Designing a nanobody against NapF: the binding loops, one trial at a time

Our target is NapF, a ferredoxin-type protein, the kind of small protein whose cysteines typically hold iron-sulfur clusters. Everything in this talk, the structures and the verdicts alike, is computed by a structure prediction model; no assay has measured any of this binding.

The target sequence: MVLSRRAFFTGQRNAVTGAIALPWWRHQAGCDGCGHCVTACETQIVQLRAGAFPQLDFQRGECTFCAACVDACPQPLFHPREQRPWQQRIRISHHCLSFQGVDCRSCQESCAQQAIVFRLTAHGIAQPETTPQHCTGCGACIAPCPVSATGLHHEPE

The binder is a nanobody, a single antibody domain that reaches its target through three loops, CDR1, CDR2 and CDR3. Its starting sequence: QVQLVESGGGLVQTGGSLRLSCAASGRTSSYYPTGWFRQAPGKEREFVSSIDWIFGLIFYANSVKGRFTISRDNAKNTVYLQMNSLKAEDTAVYYCAAGKNYNPGYKKESDYAYWGQGTQVTVSS

Modelled complex:
């Protein structure tokens, strides 16, 4: 077998349920699976499975960008924390209840950066509009969505 | 714990300028988003500006856009509010505040956990 599981799955997931690496992650070899990043995470969203890089589960909470995972790692697997943590941005899929005529604002209410705003339409139900430049990719809006329409998308620089 | 000390307030005439400083001290204080609020006599405290240095996000209240500029000096762990074209309406006690966690974009008082003592700005005609 030529392709790794990681290479096979990267870049093809939409914003809703893709594997998300840690903030500042370099995506290079060298992780020994020690689990220090899992223990260090303040919001307990880091998961580590055998044979994979450490990943985030935003159903458990949000990333606060505290960099505890960076500080706990004994290997040079992270970019400096003074750099931007990632290029992750919010994307809202067409499964959003507001596009189906149901009033829902859970994602807006969860977003501290006001990257999600609801605008009234001609049909009377407000619908979400995103402001990607305000989005940090923290994932706070993911768990509150009842239909998993919110997710993260890698935006090219 | 984070300790915040404002300075740079004073008396200035309409159209003048002042630069406020907020020096932060304490462990891990350099990662908290910093906001400025102000309270005029008899009014509720209102948001003025905030800065996040990790993501580069800066926010201003509509009443100060174009006149005030927020900035940060990492070496001094200090946030500045440059206030130009001052108006009588800008008279208030100005407070700096640090967020509850490292997430940027906080605009409400309840989003902030650490507060300075305030510095008086008085703009006379």
């Amino acid at each position: 077998m030529v392709l790794s599981r990681r290479a096979f799955f990267t870049g093809q997931r939409n914003a809703v349920t893709g594997a998300i690496a840690l903030p500042w992650w370099r995506h290079q070899a060298g992780c020994d699976g020690c689990g220090h990043c899992v223990t260090a995470c303040e919001t307990q969203i880091v998961q580590l499975r055998a044979g994979a890089f450490p990943q985030l589960d935003f159903q458990r909470g949000e990333c606060t960008f505290c960099a505890a995972c960076v500080d706990a790692c004994p290997q040079p697997l992270f970019h400096p924390r003074e750099q931007r943590p990632w290029q992750q941005r919010i994307r809202i899929s067409h499964h959003c209840l507001s596009f189906q005529g149901v009033d829902c604002r859970s994602c807006q209410e969860s977003c501290a950066q006001q990257a999600i705003v609801f605008r009234l339409t001609a049909h009377g139900i407000a619908q979400p509009e995103t402001t990607p430049q305000h989005c940090t990719g923290c994932g706070a809006c993911i768990a509150p969505c009842p239909v998993s329409a919110t997710g993260l998308h890698h935006e090219p620089e | 714990q984070v300790q915040l000390v404002e300075s740079g307030g004073g008396l200035v005439q309409t159209g003048g300028s002042l630069r406020l400083s907020c020096a932060a001290s304490g462990r891990t204080s350099s990662y908290y988003p910093t906001g400025w609020f102000r309270q005029a006599p008899g009014k509720e405290r209102e948001f003025v500006s905030s800065i996040d240095w990790i993501f580069g996000l800066i926010f201003y209240a509509n009443s100060v856009k174009g006149r005030f500029t927020i900035s940060r000096d990492n070496a001094k762990n200090t946030v500045y509010l440059q206030m130009n074209s001052l108006k009588a309406e800008d008279t208030a006690v100005y407070y700096c505040a640090a967020g509850k966690n490292y997430n940027p974009g906080y605009k409400k008082e309840s989003d902030y956990a650490y507060w300075g003592q305030g510095t008086q700005v008085t703009v006379s005609s």

Both chains are numbered sequentially from their first residue, so the binder's numbers follow no antibody scheme.

The site on the target is built mostly from loops. It includes W24, the stretch from C63 to C66, the charged run R81, E82, Q83, R84 and P85, then A112 to Q114, and finally Q133, H134, T136 and C138. So it offers some greasy and aromatic surface, a good deal of polar surface, and charges of both signs. In the starting model, the binder's CDR2 lays F55 against the target's F65, R84, P85 and T136, with I54 on P85 and L57 on Q113 and H134. From CDR3, Y102 meets F65 and C66, P104 sits by Q113 and T136, and Y106 rests on A112. Each trial below is compared with the incumbent, the best design so far.

Trial 1 makes one substitution, Y106I, in CDR3. The tyrosine lies against the target's A112. Y106I and predicted binding to the target: direction upward, by a large margin. I106 becomes part of the incumbent. The isoleucine itself shows no steady contact, but its neighbors gain some: N101 now packs on C66, while Y102 packs on A67 and pairs backbone to backbone with F65. Perhaps the smaller side chain lets the loop settle closer.

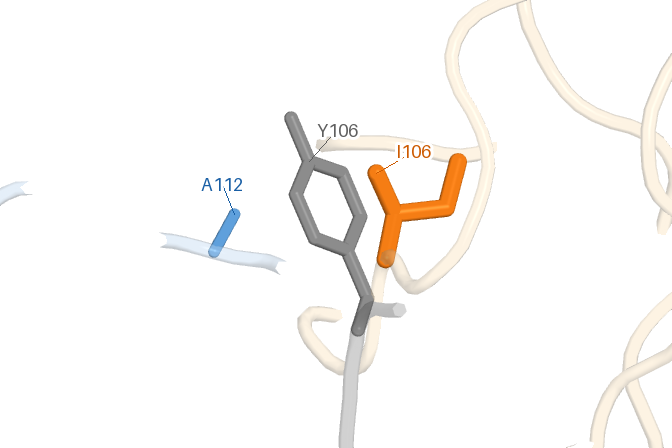
Close-up of Y106I, with the old side chain in gray, the new one in orange and the target's A112 in blue. Only one of the repeated predictions is pictured each time, with dashes for its possible hydrogen bonds; the text follows the consensus of the predictions, so the two can differ.

Trial 2 pairs two substitutions, Y31R in CDR1 and F55P in CDR2. Y31 packs on the target's E82, and F55 covers F65, R84, P85 and T136. The model suggests that the pair leaves affinity for the target far lower than before, so the incumbent stays. The binder no longer settles in a reliable position, and no new contacts can be read. Proline is smaller than phenylalanine and has no aromatic ring, which may cost CDR2 its grip, but the trial cannot separate the two changes.

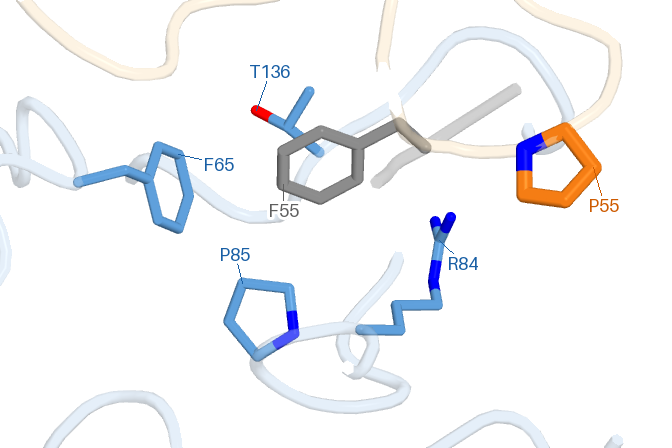
Close-up of F55P, the variant laid onto the earlier design's pose, with the target's F65, R84, P85 and T136.

Trial 3 is G56D, right beside F55 in CDR2. The glycine has no steady contact with the target. The G56D variant's predicted affinity decreases, plainly though not drastically, and the incumbent stays. The aspartate makes no steady contact either, so contacts do not explain the drop. One possibility is that the loop needs glycine's unusual flexibility here.

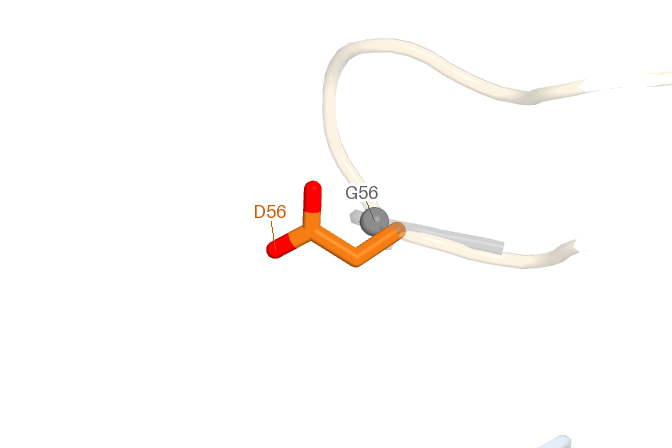
Close-up of G56D, where no target residue is close enough to be drawn.

Trial 4 returns to CDR1 with Y31N, on its own this time. The tyrosine packs on E82. Predicted binding affinity following Y31N turns out about the same, and the incumbent keeps its tyrosine. The asparagine still reaches E82, though N103 over in CDR3 loses its packing on F65. A small polar side chain can apparently serve beside a charged glutamate.

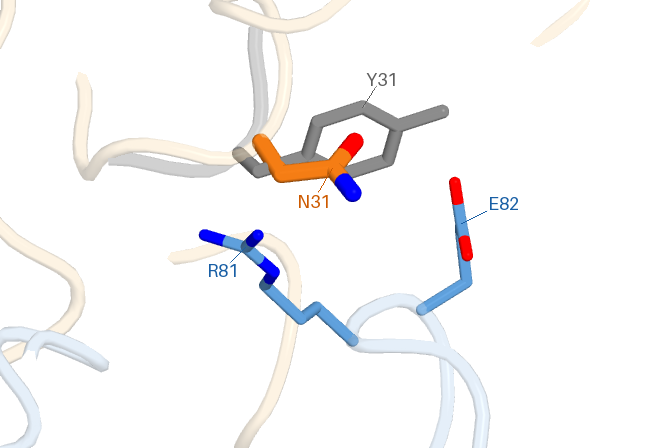
Close-up of Y31N, with the target's R81 and E82.

Trial 5 combines F59D, at the far end of CDR2, with K107Q in CDR3. F59 packs on the target's Q113, and K107 only just reaches Q114. Seemingly, the double variant's predicted affinity, compared with that of the incumbent, is far lower, and neither change is kept. Neither new side chain holds a steady contact. Trading a large aromatic ring for a small charged group plausibly hurts, but K107Q came along with it, so the blame stays unassigned.

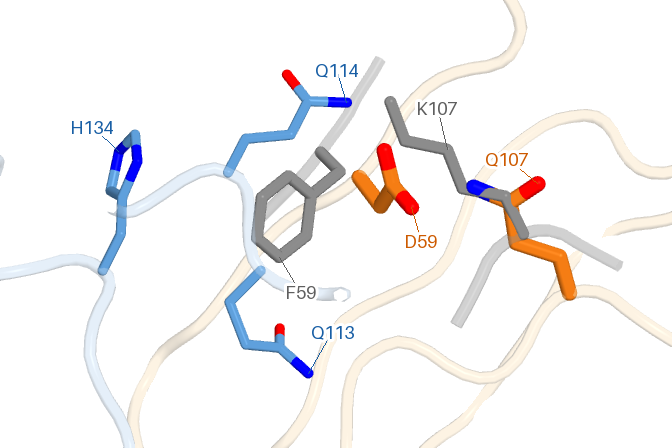
Close-up of F59D and K107Q, with the target's Q113, Q114 and H134.

Trial 6 joins F55A to F59Y, both in CDR2. F55 is the residue spread over F65, R84, P85 and T136; F59 is the one on Q113. F55A with F59Y, and predicted binding to the target: direction downward, steeply. The incumbent stands. The model finds no dependable placement for this variant, so its contacts cannot be compared. Alanine removes nearly all of the bulk at 55, a likely contributor, while F59Y remains untested by itself.

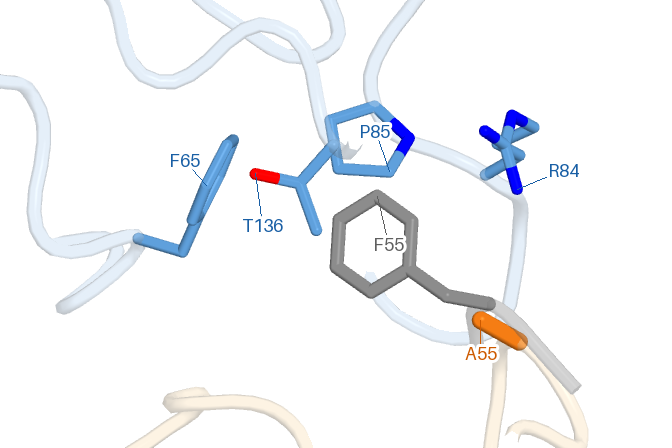
Close-up of F55A, the variant laid onto the earlier design's pose, with the target's F65, R84, P85 and T136.

Trial 7 isolates position 55 with F55Q, replacing the same four-residue contact with a polar chain. The model suggests that F55Q leaves affinity for the target much lower than before, and the incumbent goes on unchanged. Glutamine keeps only R84, and the whole binder shifts: Y31 leaves E82, I54 leaves P85 and F59 leaves Q113. Glutamine can be polar company for an arginine, but it lacks the greasy aromatic face that F65 and P85 probably favor.

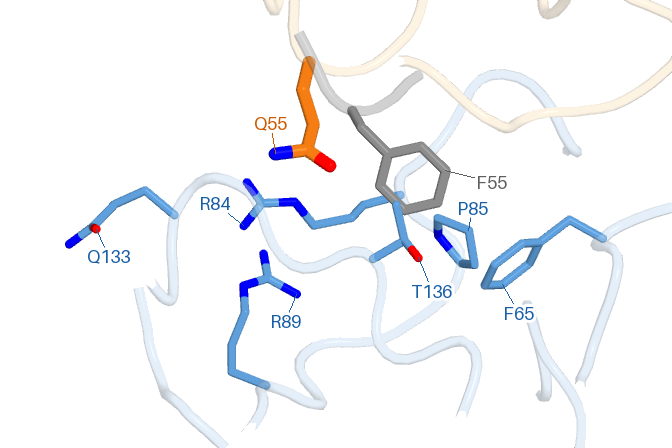
Close-up of F55Q, with the target's F65, R84, P85, R89, Q133 and T136.

Trial 8 is Y31W, a larger aromatic in CDR1 where tyrosine packs on E82. The Y31W variant's predicted affinity for the target decreases, by a clear but moderate step, and tyrosine stays in the incumbent. The tryptophan does rest on E82. Elsewhere, I54 loses P85, Y102 loses A67 and N103 loses F65. The extra bulk may push the neighboring loops out of place.

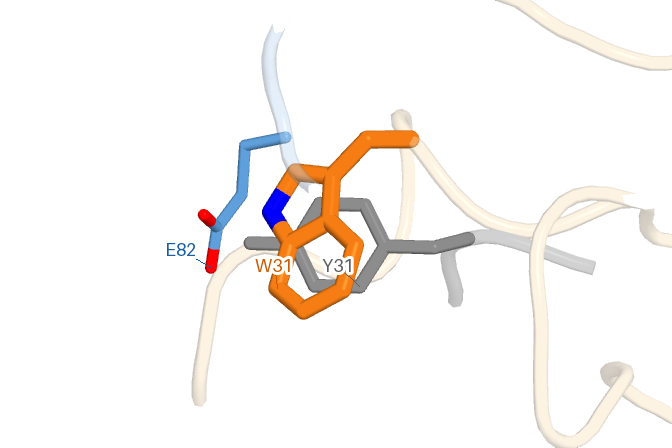
Close-up of Y31W, with the target's E82.

Trial 9 turns to the middle of CDR3 with N103Y. The asparagine packs on F65 and hydrogen-bonds with Q113. Predicted binding affinity following N103Y turns out lower, and the incumbent retains N103. The tyrosine packs on T64 instead, and both earlier contacts are gone. A compact polar side chain seems better suited to this spot than a bulky ring.

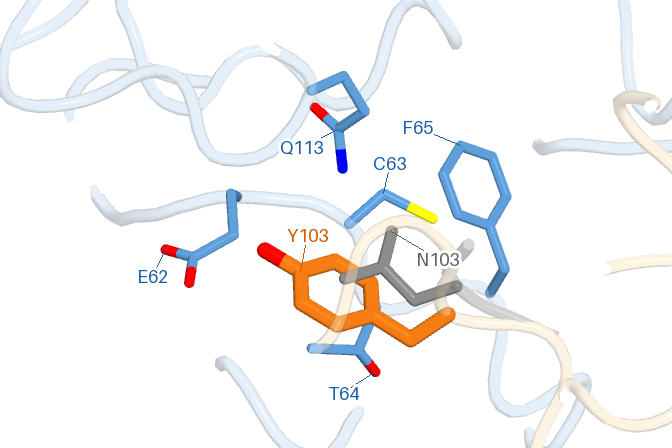
Close-up of N103Y, with the target's E62, C63, T64, F65 and Q113.

Trial 10 pairs Y31V in CDR1 with G105E in CDR3. Y31 sits on E82, and G105 lies at the edge of contact with A112. Seemingly, this variant's predicted affinity, compared with that of the incumbent, is far lower, so both changes are dropped. No trustworthy pose emerges. Valine gives up tyrosine's polar group, and glutamate brings bulk and negative charge to a tight spot; either could matter, and the trial does not say which.

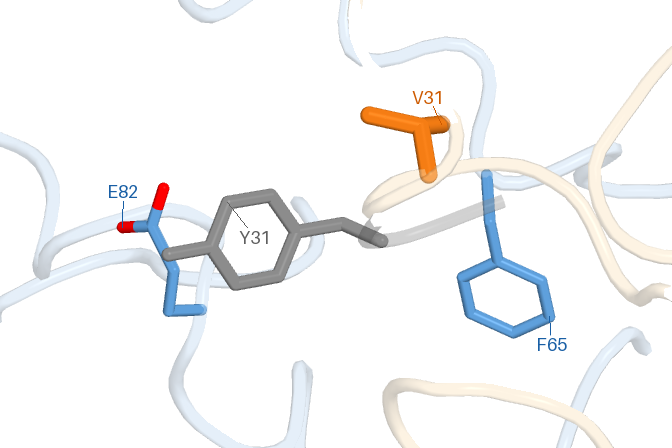
Close-up of Y31V, with the target's F65 and E82.

Trial 11 couples Y32L in CDR1 with K107Y in CDR3. Y32 has no steady contact, and K107 barely meets Q114. Y32L with K107Y, and predicted binding to the target: direction upward, by a plain step. Both enter the incumbent. Y107 now packs on Q114, and N103 gains a hydrogen bond with T136. Y102 rearranges, trading its backbone pairing with F65 for one with T64. A broad aromatic ring offers more packing surface than lysine's slim chain, a reasonable explanation, though Y32L's share is unknown.

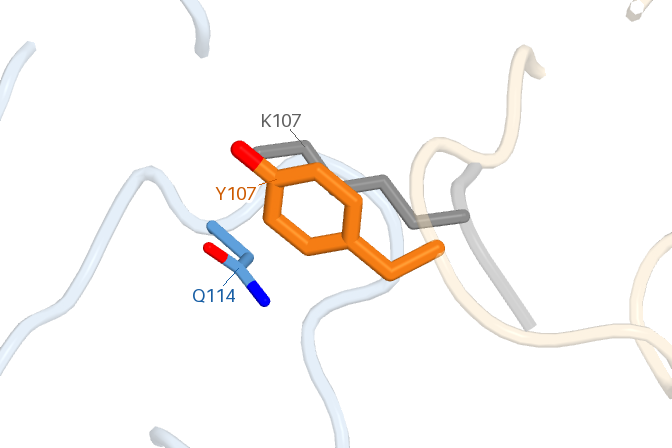
Close-up of K107Y, the old binder laid onto the new pose, with the target's Q114.

Trial 12 tries Y31N against this new incumbent, in which Y31 both packs on E82 and hydrogen-bonds with it. The model suggests that Y31N leaves affinity for the target about where it was, and tyrosine remains. This time the asparagine holds no steady contact at all. The E82 contact therefore seems to add little by itself.

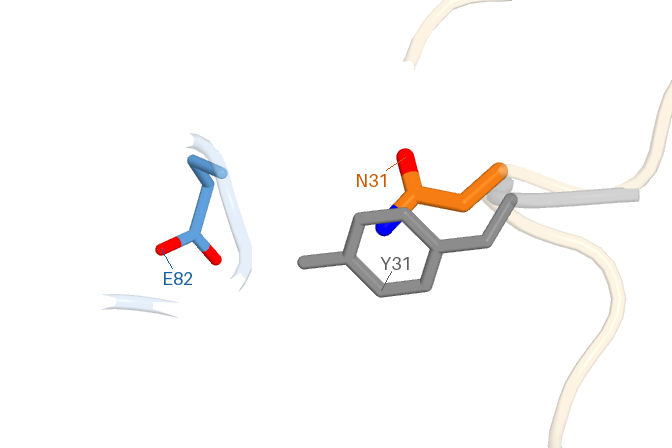
Close-up of Y31N in the newer incumbent, with the target's E82.

Trial 13 likewise puts G56D into the newer incumbent. The glycine still touches nothing on the target. The G56D variant's predicted affinity decreases, this time sharply, and glycine stays. As before, the aspartate finds no steady partner, and the contacts offer no explanation. A strained loop remains a plausible guess.

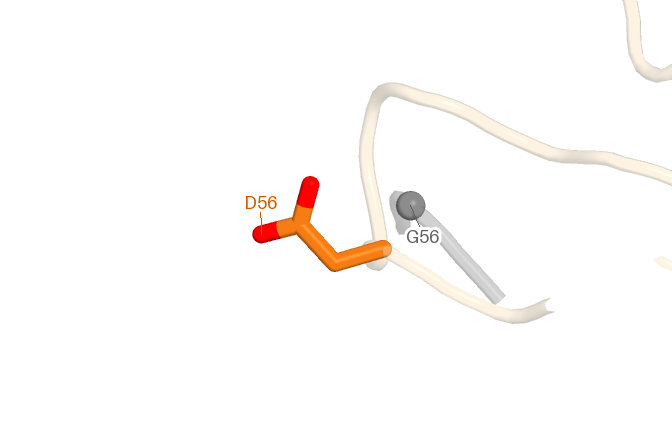
Close-up of G56D in the newer incumbent, where no target residue is close enough to be drawn.

Trial 14 is D52N, near the start of CDR2, at a residue with no steady target contact. Predicted binding affinity following D52N turns out higher, by a plain step, and N52 joins the incumbent. The asparagine touches nothing directly. Around it, I54 gains E82, N101 regains C66 and Y102 regains W24, while Y102 gives up its T64 pairing and its packing on C66, and N103 leaves C138. Removing a negative charge from a loop that works near E82 may ease some repulsion.

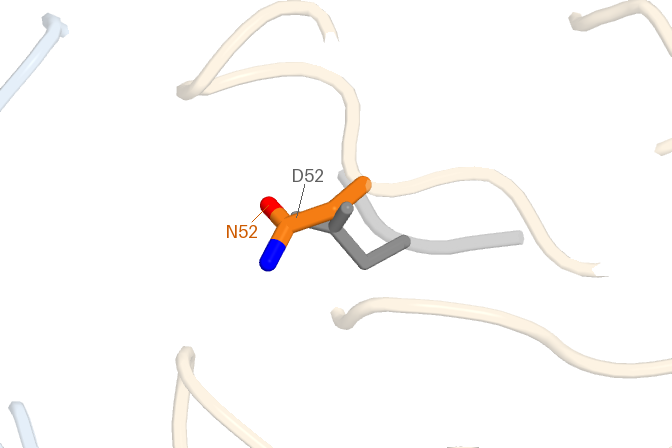
Close-up of D52N, where no target residue is close enough to be drawn.

Trial 15 is N101L in CDR3, where the asparagine packs on T64 and C66. Seemingly, the N101L variant's predicted affinity, compared with that of the incumbent, is far lower, and N101 stays. Leucine packs on the same two residues, so the direct contacts do not account for the fall. What disappears is the backbone pairing between Y102 and F65. Losing a polar side chain here may disturb the loop.

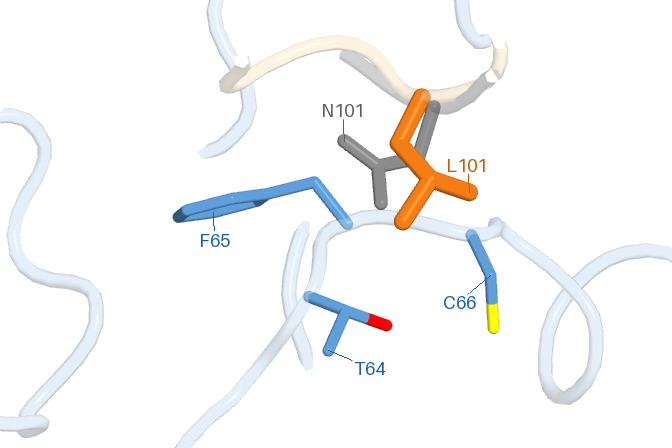
Close-up of N101L, with the target's T64, F65 and C66.

Trial 16 is F55K. In the current incumbent F55 packs on F65, R84, P85 and T136, and its backbone hydrogen-bonds with R84. F55K and predicted binding to the target: direction downward, by a large margin. The incumbent holds. The binder has no dependable pose. Lysine lacks an aromatic face, and its positive charge is a poor match for R84.

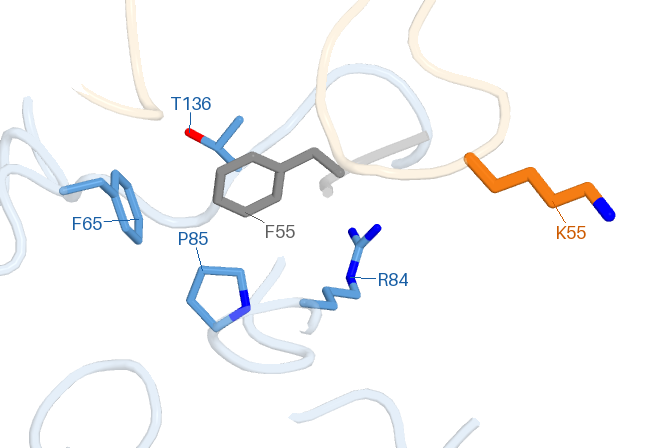
Close-up of F55K, the variant laid onto the earlier design's pose, with the target's F65, R84, P85 and T136.

Trial 17 is F55L, which keeps position 55 greasy but removes the ring from that same contact. The model suggests that F55L leaves affinity for the target far lower than before, and F55 stays. Leucine still packs on P85 and T136 but misses F65 and R84. I54 also leaves P85, and Y102 loses both R81 and its pairing with F65. Greasiness alone seems insufficient; the broad aromatic ring appears to matter.

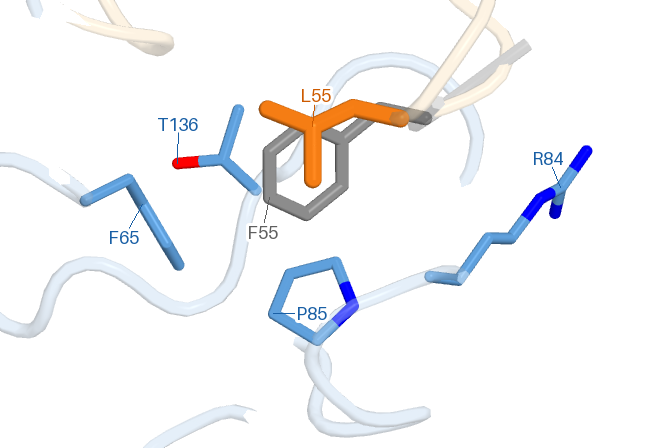
Close-up of F55L, with the target's F65, R84, P85 and T136.

The overall best is the design from trial 14, carrying Y32L, D52N, Y106I and K107Y, and predicted to bind far better than the start. Its sequence: QVQLVESGGGLVQTGGSLRLSCAASGRTSSYLPTGWFRQAPGKEREFVSSINWIFGLIFYANSVKGRFTISRDNAKNTVYLQMNSLKAEDTAVYYCAAGKNYNPGIYKESDYAYWGQGTQVTVSS

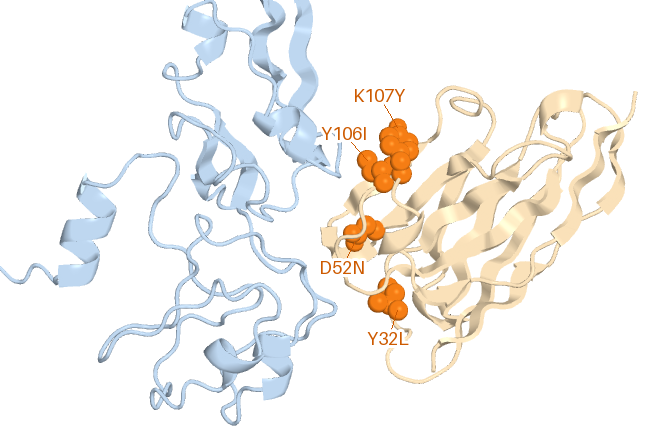
The whole final complex, target in pale blue and binder in pale orange, with the side chains that differ from the start shown as orange spheres.

So what does this target want from a binder? The predictions favor an aromatic anchor in CDR2 above all. F55 covers F65, R84, P85 and T136, and glutamine, lysine and leucine each cost heavily there on their own. Proline and alanine also appear in steep losses, though with partners. Beside it, keep G56, since aspartate hurts in both backgrounds, and prefer a neutral residue at 52. F59 probably deserves its aromatic ring, but neither change there was tested alone.

In CDR3, the predictions favor compact polar side chains at 101 and 103: N101 beside T64 and C66, and N103 with F65, Q113 and T136. Isoleucine suits 106, where it now packs on Q113 and Q114, and tyrosine at 107 looks useful against Q114, with the caveat that it arrived alongside Y32L. Position 31 is more forgiving: tyrosine and asparagine score alike, but tryptophan does worse. What to avoid, then, is a polar, charged or merely greasy substitute for F55, a negative charge at 56, and extra bulk at 31 or 103.